# Side-chain replacements in a minibinder against a Bacteroidota nucleotidyltransferase

The binder covers a mixed surface on a putative nucleotidyltransferase from Bacteroidota: a helix rich in aromatic residues, neighbouring strands that carry acidic and aliphatic side chains, and adjoining loops and helical turns. The binder has 92 residues and meets this surface mainly through helices 3 and 4. All structures and outcomes here are computed predictions, not measurements.

Target sequence: MEIINIHTKTLERLCQKYSVKRMYVFGSVTTPLFTQESDLDFLIDFDDKLDFATYANNFFLLQEELSNLFHRKIDLITEKSLRNPYLIESINASKKMIYGSE

Starting binder: DEEEEELEEILEEIRELIEEAPEAESEEELEELIEEIIEIIMEARGDDDEEKALRYYAQFMDIFEQFAKSKSEEDKEIFIAAAMRLVAKYLQ

The two are predicted to dock like this:
Amino acid sequence: MEIINIHTKTLERLCQKYSVKRMYVFGSVTTPLFTQESDLDFLIDFDDKLDFATYANNFFLLQEELSNLFHRKIDLITEKSLRNPYLIESINASKKMIYGSE
Amino acid sequence: DEEEEELEEILEEIRELIEEAPEAESEEELEELIEEIIEIIMEARGDDDEEKALRYYAQFMDIFEQFAKSKSEEDKEIFIAAAMRLVAKYLQ
Repeated sequence: MEIINIHTKTLERLCQKYSVKRMYVFGSVTTPLFTQESDLDFLIDFDDKLDFATYANNFFLLQEELSNLFHRKIDLITEKSLRNPYLIESINASKKMIYGSE
Repeated sequence: DEEEEELEEILEEIRELIEEAPEAESEEELEELIEEIIEIIMEARGDDDEEKALRYYAQFMDIFEQFAKSKSEEDKEIFIAAAMRLVAKYLQ
């Protein structure tokens, strides 16, 4: 989690820039198993008002900026994509909110 | 390069599936298209990680549904490009 906490202000700016109302990290970054070779997994929720073109643009630009910020492979998943119970349970077991509110 | 040529064939096969999505008549048809796309990606990666496949499926389904809400002909090309970017990301 220290790698995330160092960048709190930048992450807030990125969420505001790309209309993300909530951001979590999940997976290995939240555990002692995290290494310099580990991917970073983010779960986000976009503002409900985005049209399709803006949604698509923001998703990929945010992913690129996170990759540049952390110099790692980034997995970016939206909250609206989560429907499979196994996947939901797996992510909820480790997720930690880093921006926004429920 | 044989690897580059094989990758191009995989991308073209997936592009054909993505181009069918705007013409899908039901959510079941969309789900079948996405399942086929994910199978191709996971086979190309040589990867049997089931959770990874679920994550990829979920994100494709989200982008397809967001496009379906649009109902804009102008968004069709944006959708195809976005879906192909996601494919390229997952094949890395």

Each design is made from the template, the best binder so far, and compared with it. Replacements carry forward only when a design becomes the new template. Edited residues always belong to the binder.

## Leu17 to Ile

Leu17, in helix 1, has no lasting contact with the target. The predicted outcome of Ile for binding is essentially no change. Ile17 also stays clear of the target, so this conservative swap probably leaves the interface alone.

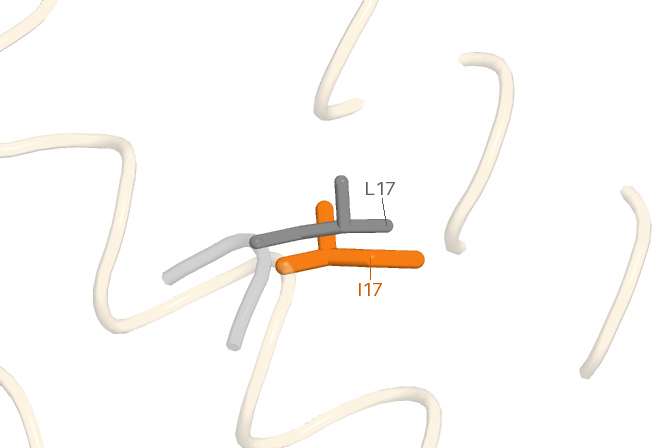
Leu17 to Ile, with the old side chain gray and the new one orange; target residues, blue in close-ups, are too distant to appear here. The close-ups each come from a single predicted structure, whose polar contacts are dashed; the discussion ignores those that don't recur across predictions.

## Leu54 to Phe, Arg55 to Gln and Ile78 to Tyr

In helix 3, Leu54 rests on target Asn84 and Tyr86, while Arg55 lies against target Phe26, Ile77 and Leu87 and forms salt bridges with target Asp41 and Asp75. Ile78, in helix 4, touches target Phe52 and Ala53. The prediction: much weaker binding.

Phe54 keeps only Tyr86, Gln55 keeps only Ile77 and Leu87, and Tyr78 retains both partners. Binder Lys89 also loses its hydrogen bond to the backbone of target Ile74. The missing salt bridges are a plausible cause, but the replacements are not separated.

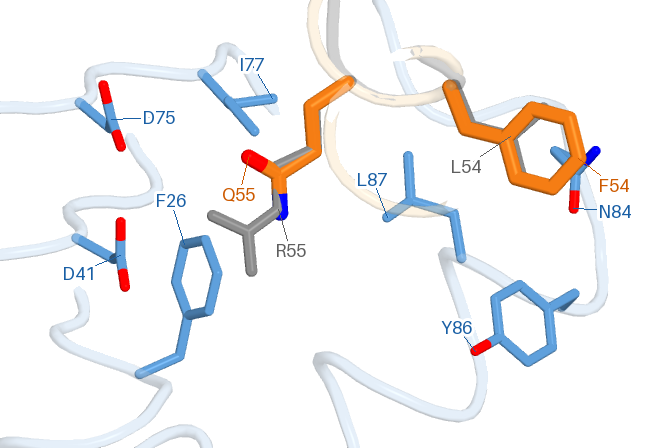
Arg55 to Gln and Leu54 to Phe, with target Phe26, Asp41, Asp75, Asn84 and Tyr86.

## Leu54 to Ala, Phe67 to Pro and Gln92 to Ser

Leu54 contacts target Asn84 and Tyr86, Phe67 in helix 3 meets target Phe52, and the terminal Gln92 grazes target Lys73. This combination is expected to worsen binding greatly.

Ala54 only brushes target Leu87, Pro67 leaves the interface, and the Ser92 backbone hydrogen-bonds to Lys73. Other binder residues lose packing against target Phe52 and Tyr55. Proline may distort helix 3, though the smaller side chain at 54 could also contribute.

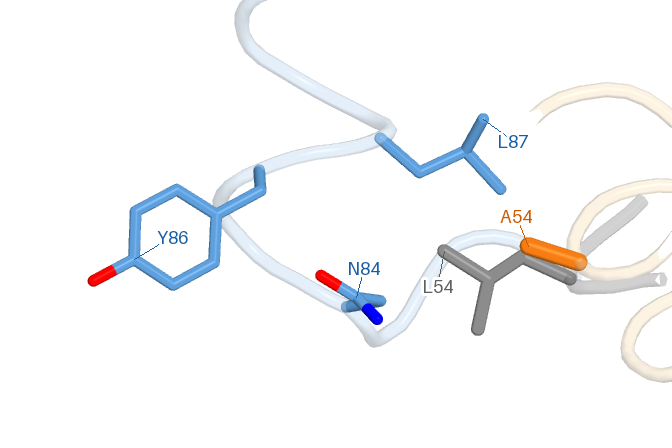
Leu54 to Ala, with target Asn84, Tyr86 and Leu87.

## Arg55 to Met, Gln66 to Met and Phe67 to Asn

Arg55 pairs with the two target aspartates. Further along helix 3, Gln66 touches target Phe52 and Tyr55, and Phe67 touches Phe52. The modelled outcome for binding is a loss.

Met55 keeps the hydrophobic contacts without the salt bridges, while Met66 and Asn67 retain their predecessors' partners. Losing the charge may outweigh packing gained between binder Leu86 and target Phe59, although any of the replacements could be involved.

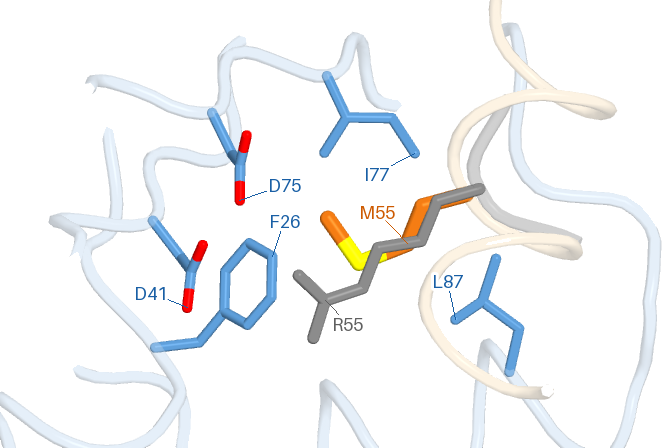
Arg55 to Met, with target Phe26, Asp41, Asp75, Ile77 and Leu87.

## Tyr90 to Glu

Tyr90, in helix 4, makes no persistent target contact. The prediction for Glu: binding stays about the same.

Glu90 forms a salt bridge with target Lys73 but also approaches the negative charge of target Asp75, so attraction and repulsion may cancel. Contacts around binder Gln59 rearrange as well.

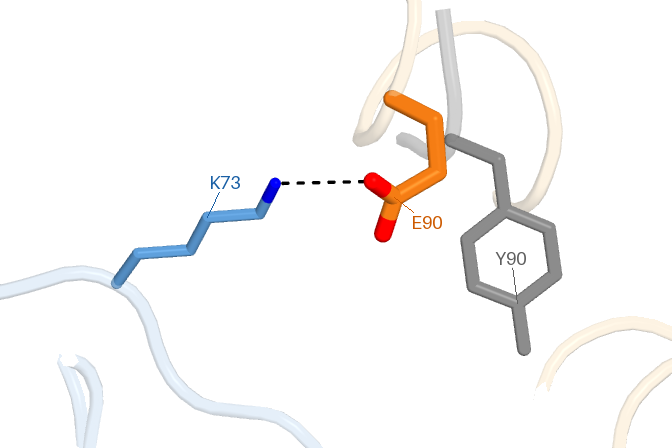
Tyr90 to Glu, with target Lys73.

## Phe79 to Ser

Phe79, in helix 4, lies against target Phe52. Ser here tends to improve binding in the model, and this design becomes the template.

Ser79 still touches Phe52, and binder Glu51 gains contact with target Leu87. Hydrogen bonds from binder Gln59 to target Tyr55 and from binder Asp62 to target Thr78 disappear, and binder Ile63 eases off Phe52. The contacts do not readily explain the gain; a smaller side chain may relieve crowding around the target ring.

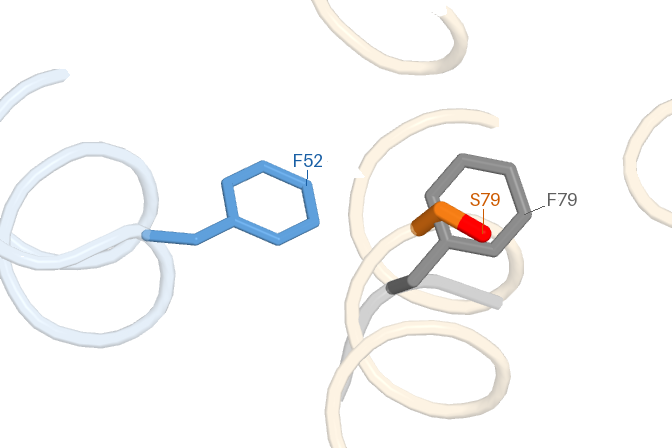
Phe79 to Ser, with target Phe52.

## Asp62 to Met

Asp62, in helix 3, hydrogen-bonds to target Tyr55 and touches target Ser81. The computed result of Met is a loss of binding strength.

Met62 lies against target Tyr55, Lys80 and Ser81 without the hydrogen bond. These polar neighbours probably suit a carboxylate better than a hydrophobic chain.

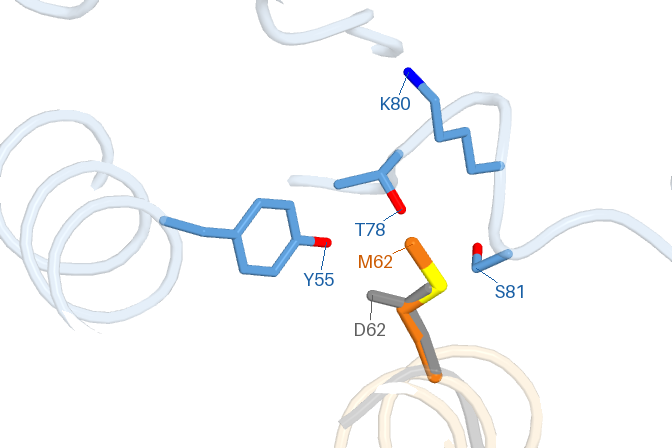
Asp62 to Met, with target Tyr55, Thr78, Lys80 and Ser81.

## Arg55 to Tyr

Arg55 runs past target Phe26, Ile77 and Leu87 to reach target Asp41 and Asp75. The prediction for Tyr: sharply reduced binding.

The ring keeps the hydrophobic partners but loses both salt bridges. New ones elsewhere, from binder Glu27 to target Arg83 and binder Lys52 to target Asp39, do not compensate. A rigid, neutral ring seems poorly matched to this acidic site.

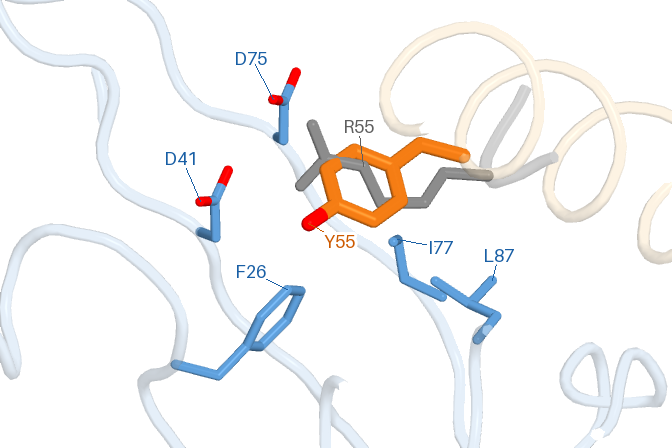
Arg55 to Tyr, with target Phe26, Asp41, Asp75, Ile77 and Leu87.

## Arg55 to Lys

Arg55 meets target Asp41 and Asp75 with a guanidinium group, whereas Lys offers an amine. This replacement is expected to worsen binding.

Lys55 keeps the same packing partners and both salt bridges, so the contacts alone do not explain the loss. Arginine's broad, flat tip may hydrogen-bond to the two carboxylates with better geometry.

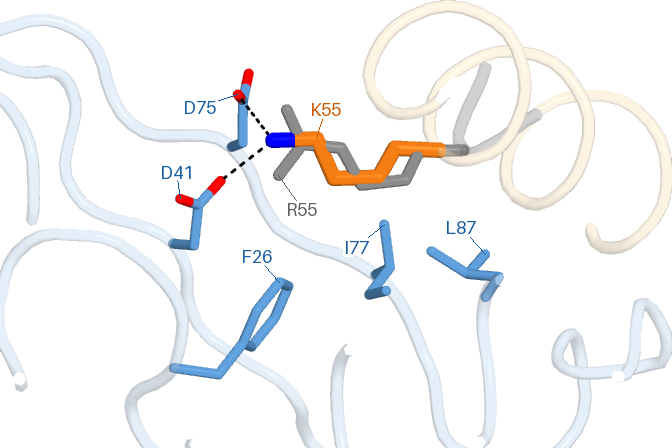
Arg55 to Lys, with target Phe26, Asp41, Asp75, Ile77 and Leu87.

## Gln59 to Leu, Asp62 to Leu and Gln92 to Lys

Gln59, in helix 3, touches target Phe59 and hydrogen-bonds to the backbone of target Thr78. Asp62 bonds to target Tyr55, and Gln92 skims target Lys73. The predicted outcome for binding is a large loss.

Leu59 contacts target Phe59 and Ile77, Leu62 contacts target Tyr55, Lys80 and Ser81, and Lys92 finds no stable partner. Both hydrogen bonds are gone. The leucines may cover polar groups without satisfying them, consistent with Met at 62.

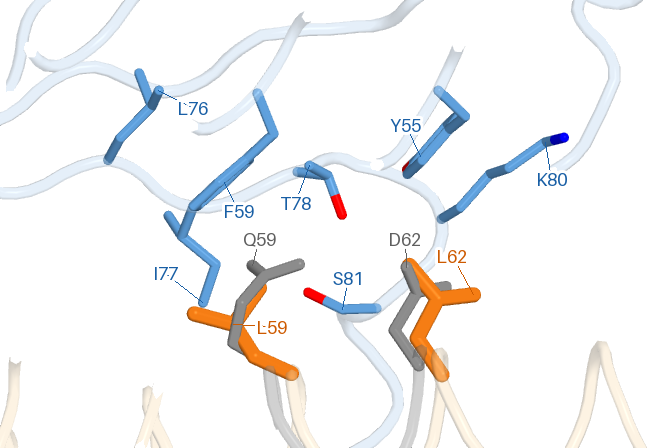
Gln59 to Leu and Asp62 to Leu, with target Tyr55, Phe59, Ile77, Thr78, Lys80 and Ser81.

## Asp75 to Glu

The binder's own Asp75, in helix 4, sits against target Phe52. The prediction for Glu: reduced binding.

Glu75 has the same charge and partner, leaving no clear explanation. Its extra length may fit less well beside the ring.

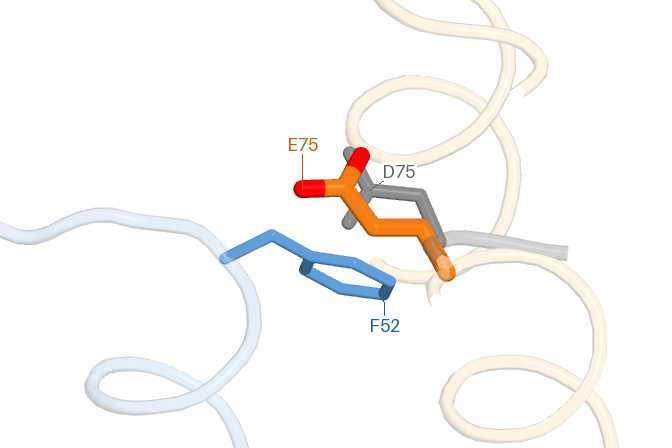
Binder Asp75 to Glu, with target Phe52.

## Arg55 to Leu

Arg55 combines its salt bridges with packing against target Phe26, Ile77 and Leu87. Leu here tends to worsen modelled binding.

Leu55 retains Ile77 and Leu87 but loses Phe26 and both aspartates. It apparently lacks both the reach and the charge for this site.

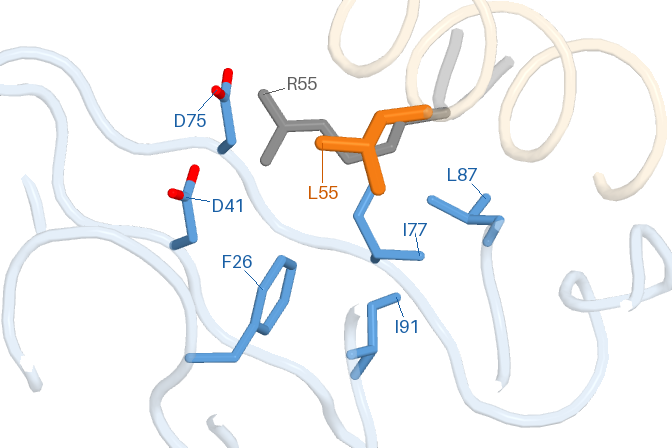
Arg55 to Leu, with target Phe26, Asp41, Asp75, Ile77, Leu87 and Ile91.

## Leu54 to Val, Phe67 to Leu and Ala82 to Arg

In this template Leu54 touches target Asn84, Phe67 just reaches target Phe52, and Ala82 in helix 4 sits against target Phe60. The computed outcome for binding is a large loss.

The binder cannot be placed reliably on the target, so its new contacts are unknown. A long, charged Arg82 might crowd Phe60, but its effect is not isolated.

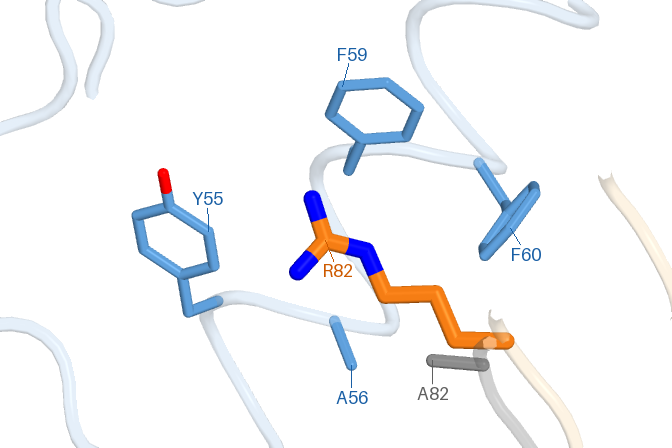
Ala82 to Arg, with target Tyr55, Ala56, Phe59 and Phe60.

## Gln59 to Asn

Gln59 contacts target Phe59 and bonds to the backbone of target Thr78. The prediction for Asn: enhanced binding. This design becomes the template, keeping Ser79.

Asn59 hydrogen-bonds to the backbone of target Leu76 instead, and binder Asp62 regains its bond to Thr78. The shorter amide may let both binder residues find polar partners.

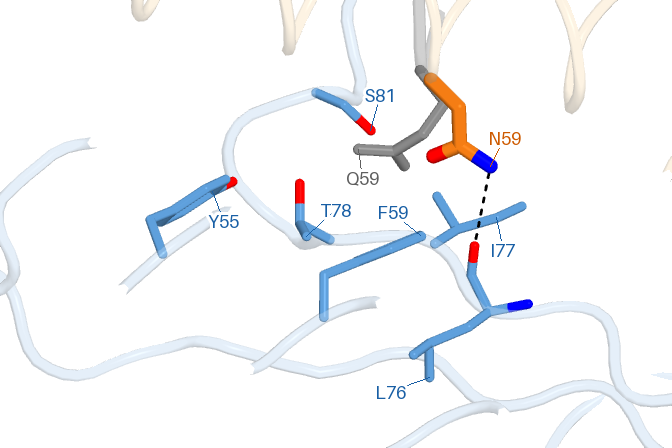
Gln59 to Asn, with target Tyr55, Phe59, Leu76, Ile77 and Thr78.

## Arg45 to Lys, Ile78 to Val and Tyr90 to Glu

Arg45, in helix 2, lies near the like charge of target Lys73. Ile78 touches target Phe52 and Ala53, and Tyr90 has no regular partner. Together, the replacements are expected to worsen binding.

Lys45 remains near Lys73, Val78 keeps both contacts, and Glu90 again pairs with Lys73 close to target Asp75. Since Glu90 alone is neutral on an earlier template, looser packing by Val78 is one possibility, but the contacts do not settle it.

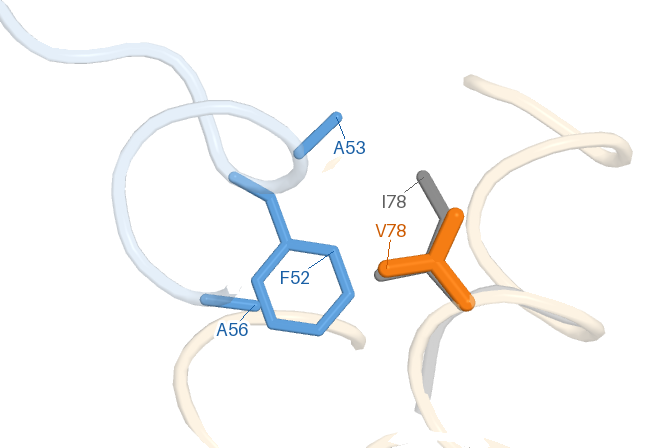
Ile78 to Val, with target Phe52, Ala53 and Ala56.

## Ser79 to Gly

Ser79 rests against target Phe52. The predicted outcome of Gly for binding is a loss.

Gly79 hardly reaches the ring, and glycine also tends to destabilize helices. With Ser favored over both Phe and Gly, this position seems to want a small side chain that still makes contact.

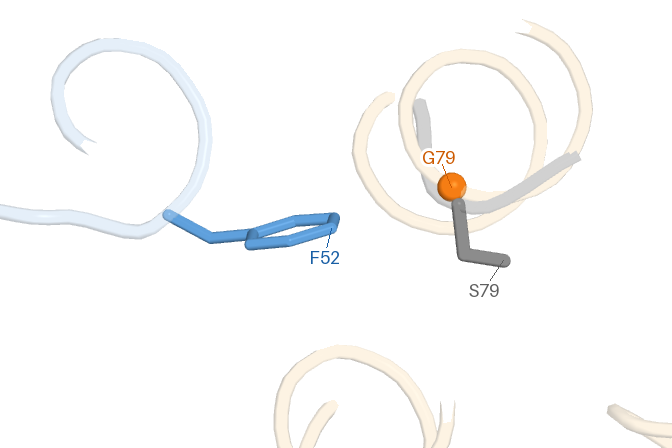
Ser79 to Gly, with target Phe52.

## Lys89 to Tyr

Lys89, in helix 4, touches target Gln63 and hydrogen-bonds to the backbone of target Ile74. The prediction for Tyr: little or no effect on binding.

Tyr89 keeps both interactions and adds packing against target Lys73, which also bonds to the binder backbone at 89 and 90. Binder Asp62 loses its bond to target Thr78, which may offset these gains.

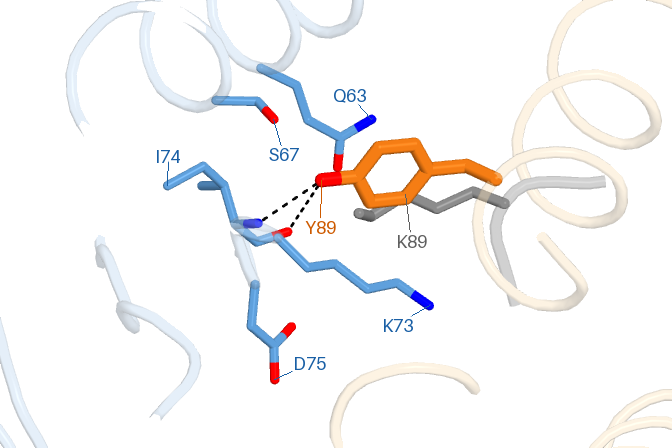
Lys89 to Tyr, with target Gln63, Ser67, Lys73, Ile74 and Asp75.

## Ile63 to Phe, Phe67 to Tyr and Lys89 to Tyr

Ile63 and Phe67, in helix 3, only brush target Phe52, while Lys89 contacts target Gln63 and Ile74. This combination tends to improve modelled binding and becomes the template.

Phe63 nestles among target Phe52, Tyr55, Ala56, Phe59 and Phe60. Tyr67 makes no lasting contact, and Tyr89 again engages target Lys73. Binder Asp62 trades its bond to target Thr78 for a salt bridge with target Lys80. Tyr89 alone is neutral, so filling the aromatic patch is a plausible explanation, although no design isolates Phe63.

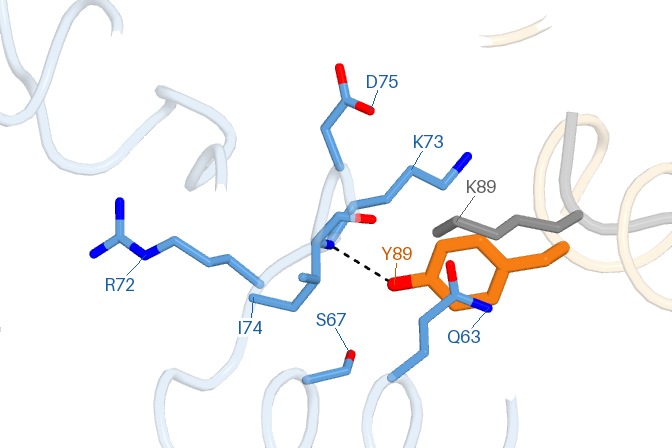
Lys89 to Tyr in the combined design, with target Gln63, Arg72, Lys73 and Ile74.

## The final design

The best design overall carries Gln59 to Asn, Ile63 to Phe, Phe67 to Tyr, Phe79 to Ser and Lys89 to Tyr. It is predicted to bind far better than the starting binder, and its interface is modelled with confidence.

Final sequence: DEEEEELEEILEEIRELIEEAPEAESEEELEELIEEIIEIIMEARGDDDEEKALRYYANFMDFFEQYAKSKSEEDKEISIAAAMRLVAYYLQ

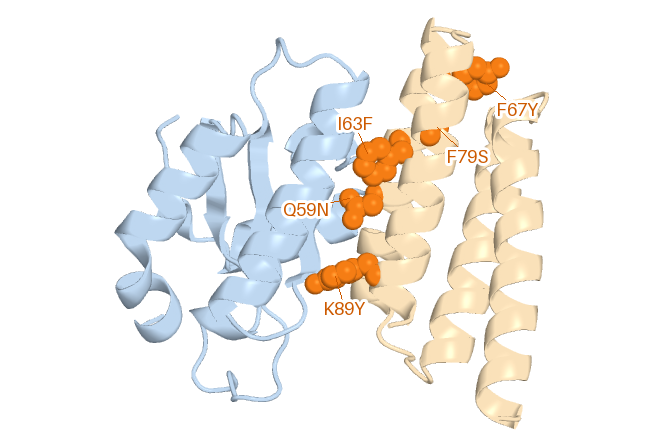
The final complex, with the target pale blue, the binder pale orange and side chains that differ from the start as orange spheres.

## What this target wants

On binder helix 3, the predictions favor Arg at 55, lying along target Phe26, Ile77 and Leu87 and pairing with target Asp41 and Asp75. Even Lys falls short there. They also favor short polar side chains nearby: Asn59 for the backbone of target Leu76, and Asp62 for target Tyr55 and Lys80.

Against the target's aromatic helix, the favored binder presents Phe63, Ile78, Ala82 and Leu86, though none is tested alone. Beside target Phe52, single replacements support compact side chains, binder Asp75 and Ser79. Binder positions 89 and 90 appear more tolerant, and extra contacts there do not by themselves improve predicted binding.

The predictions argue against replacing Arg55, putting a hydrophobic residue at 62, lengthening 75, or using Phe or Gly at 79. Leu at 59, Pro at 67, Arg at 82 and smaller residues at 54 are also suspect, on the evidence of combined replacements only.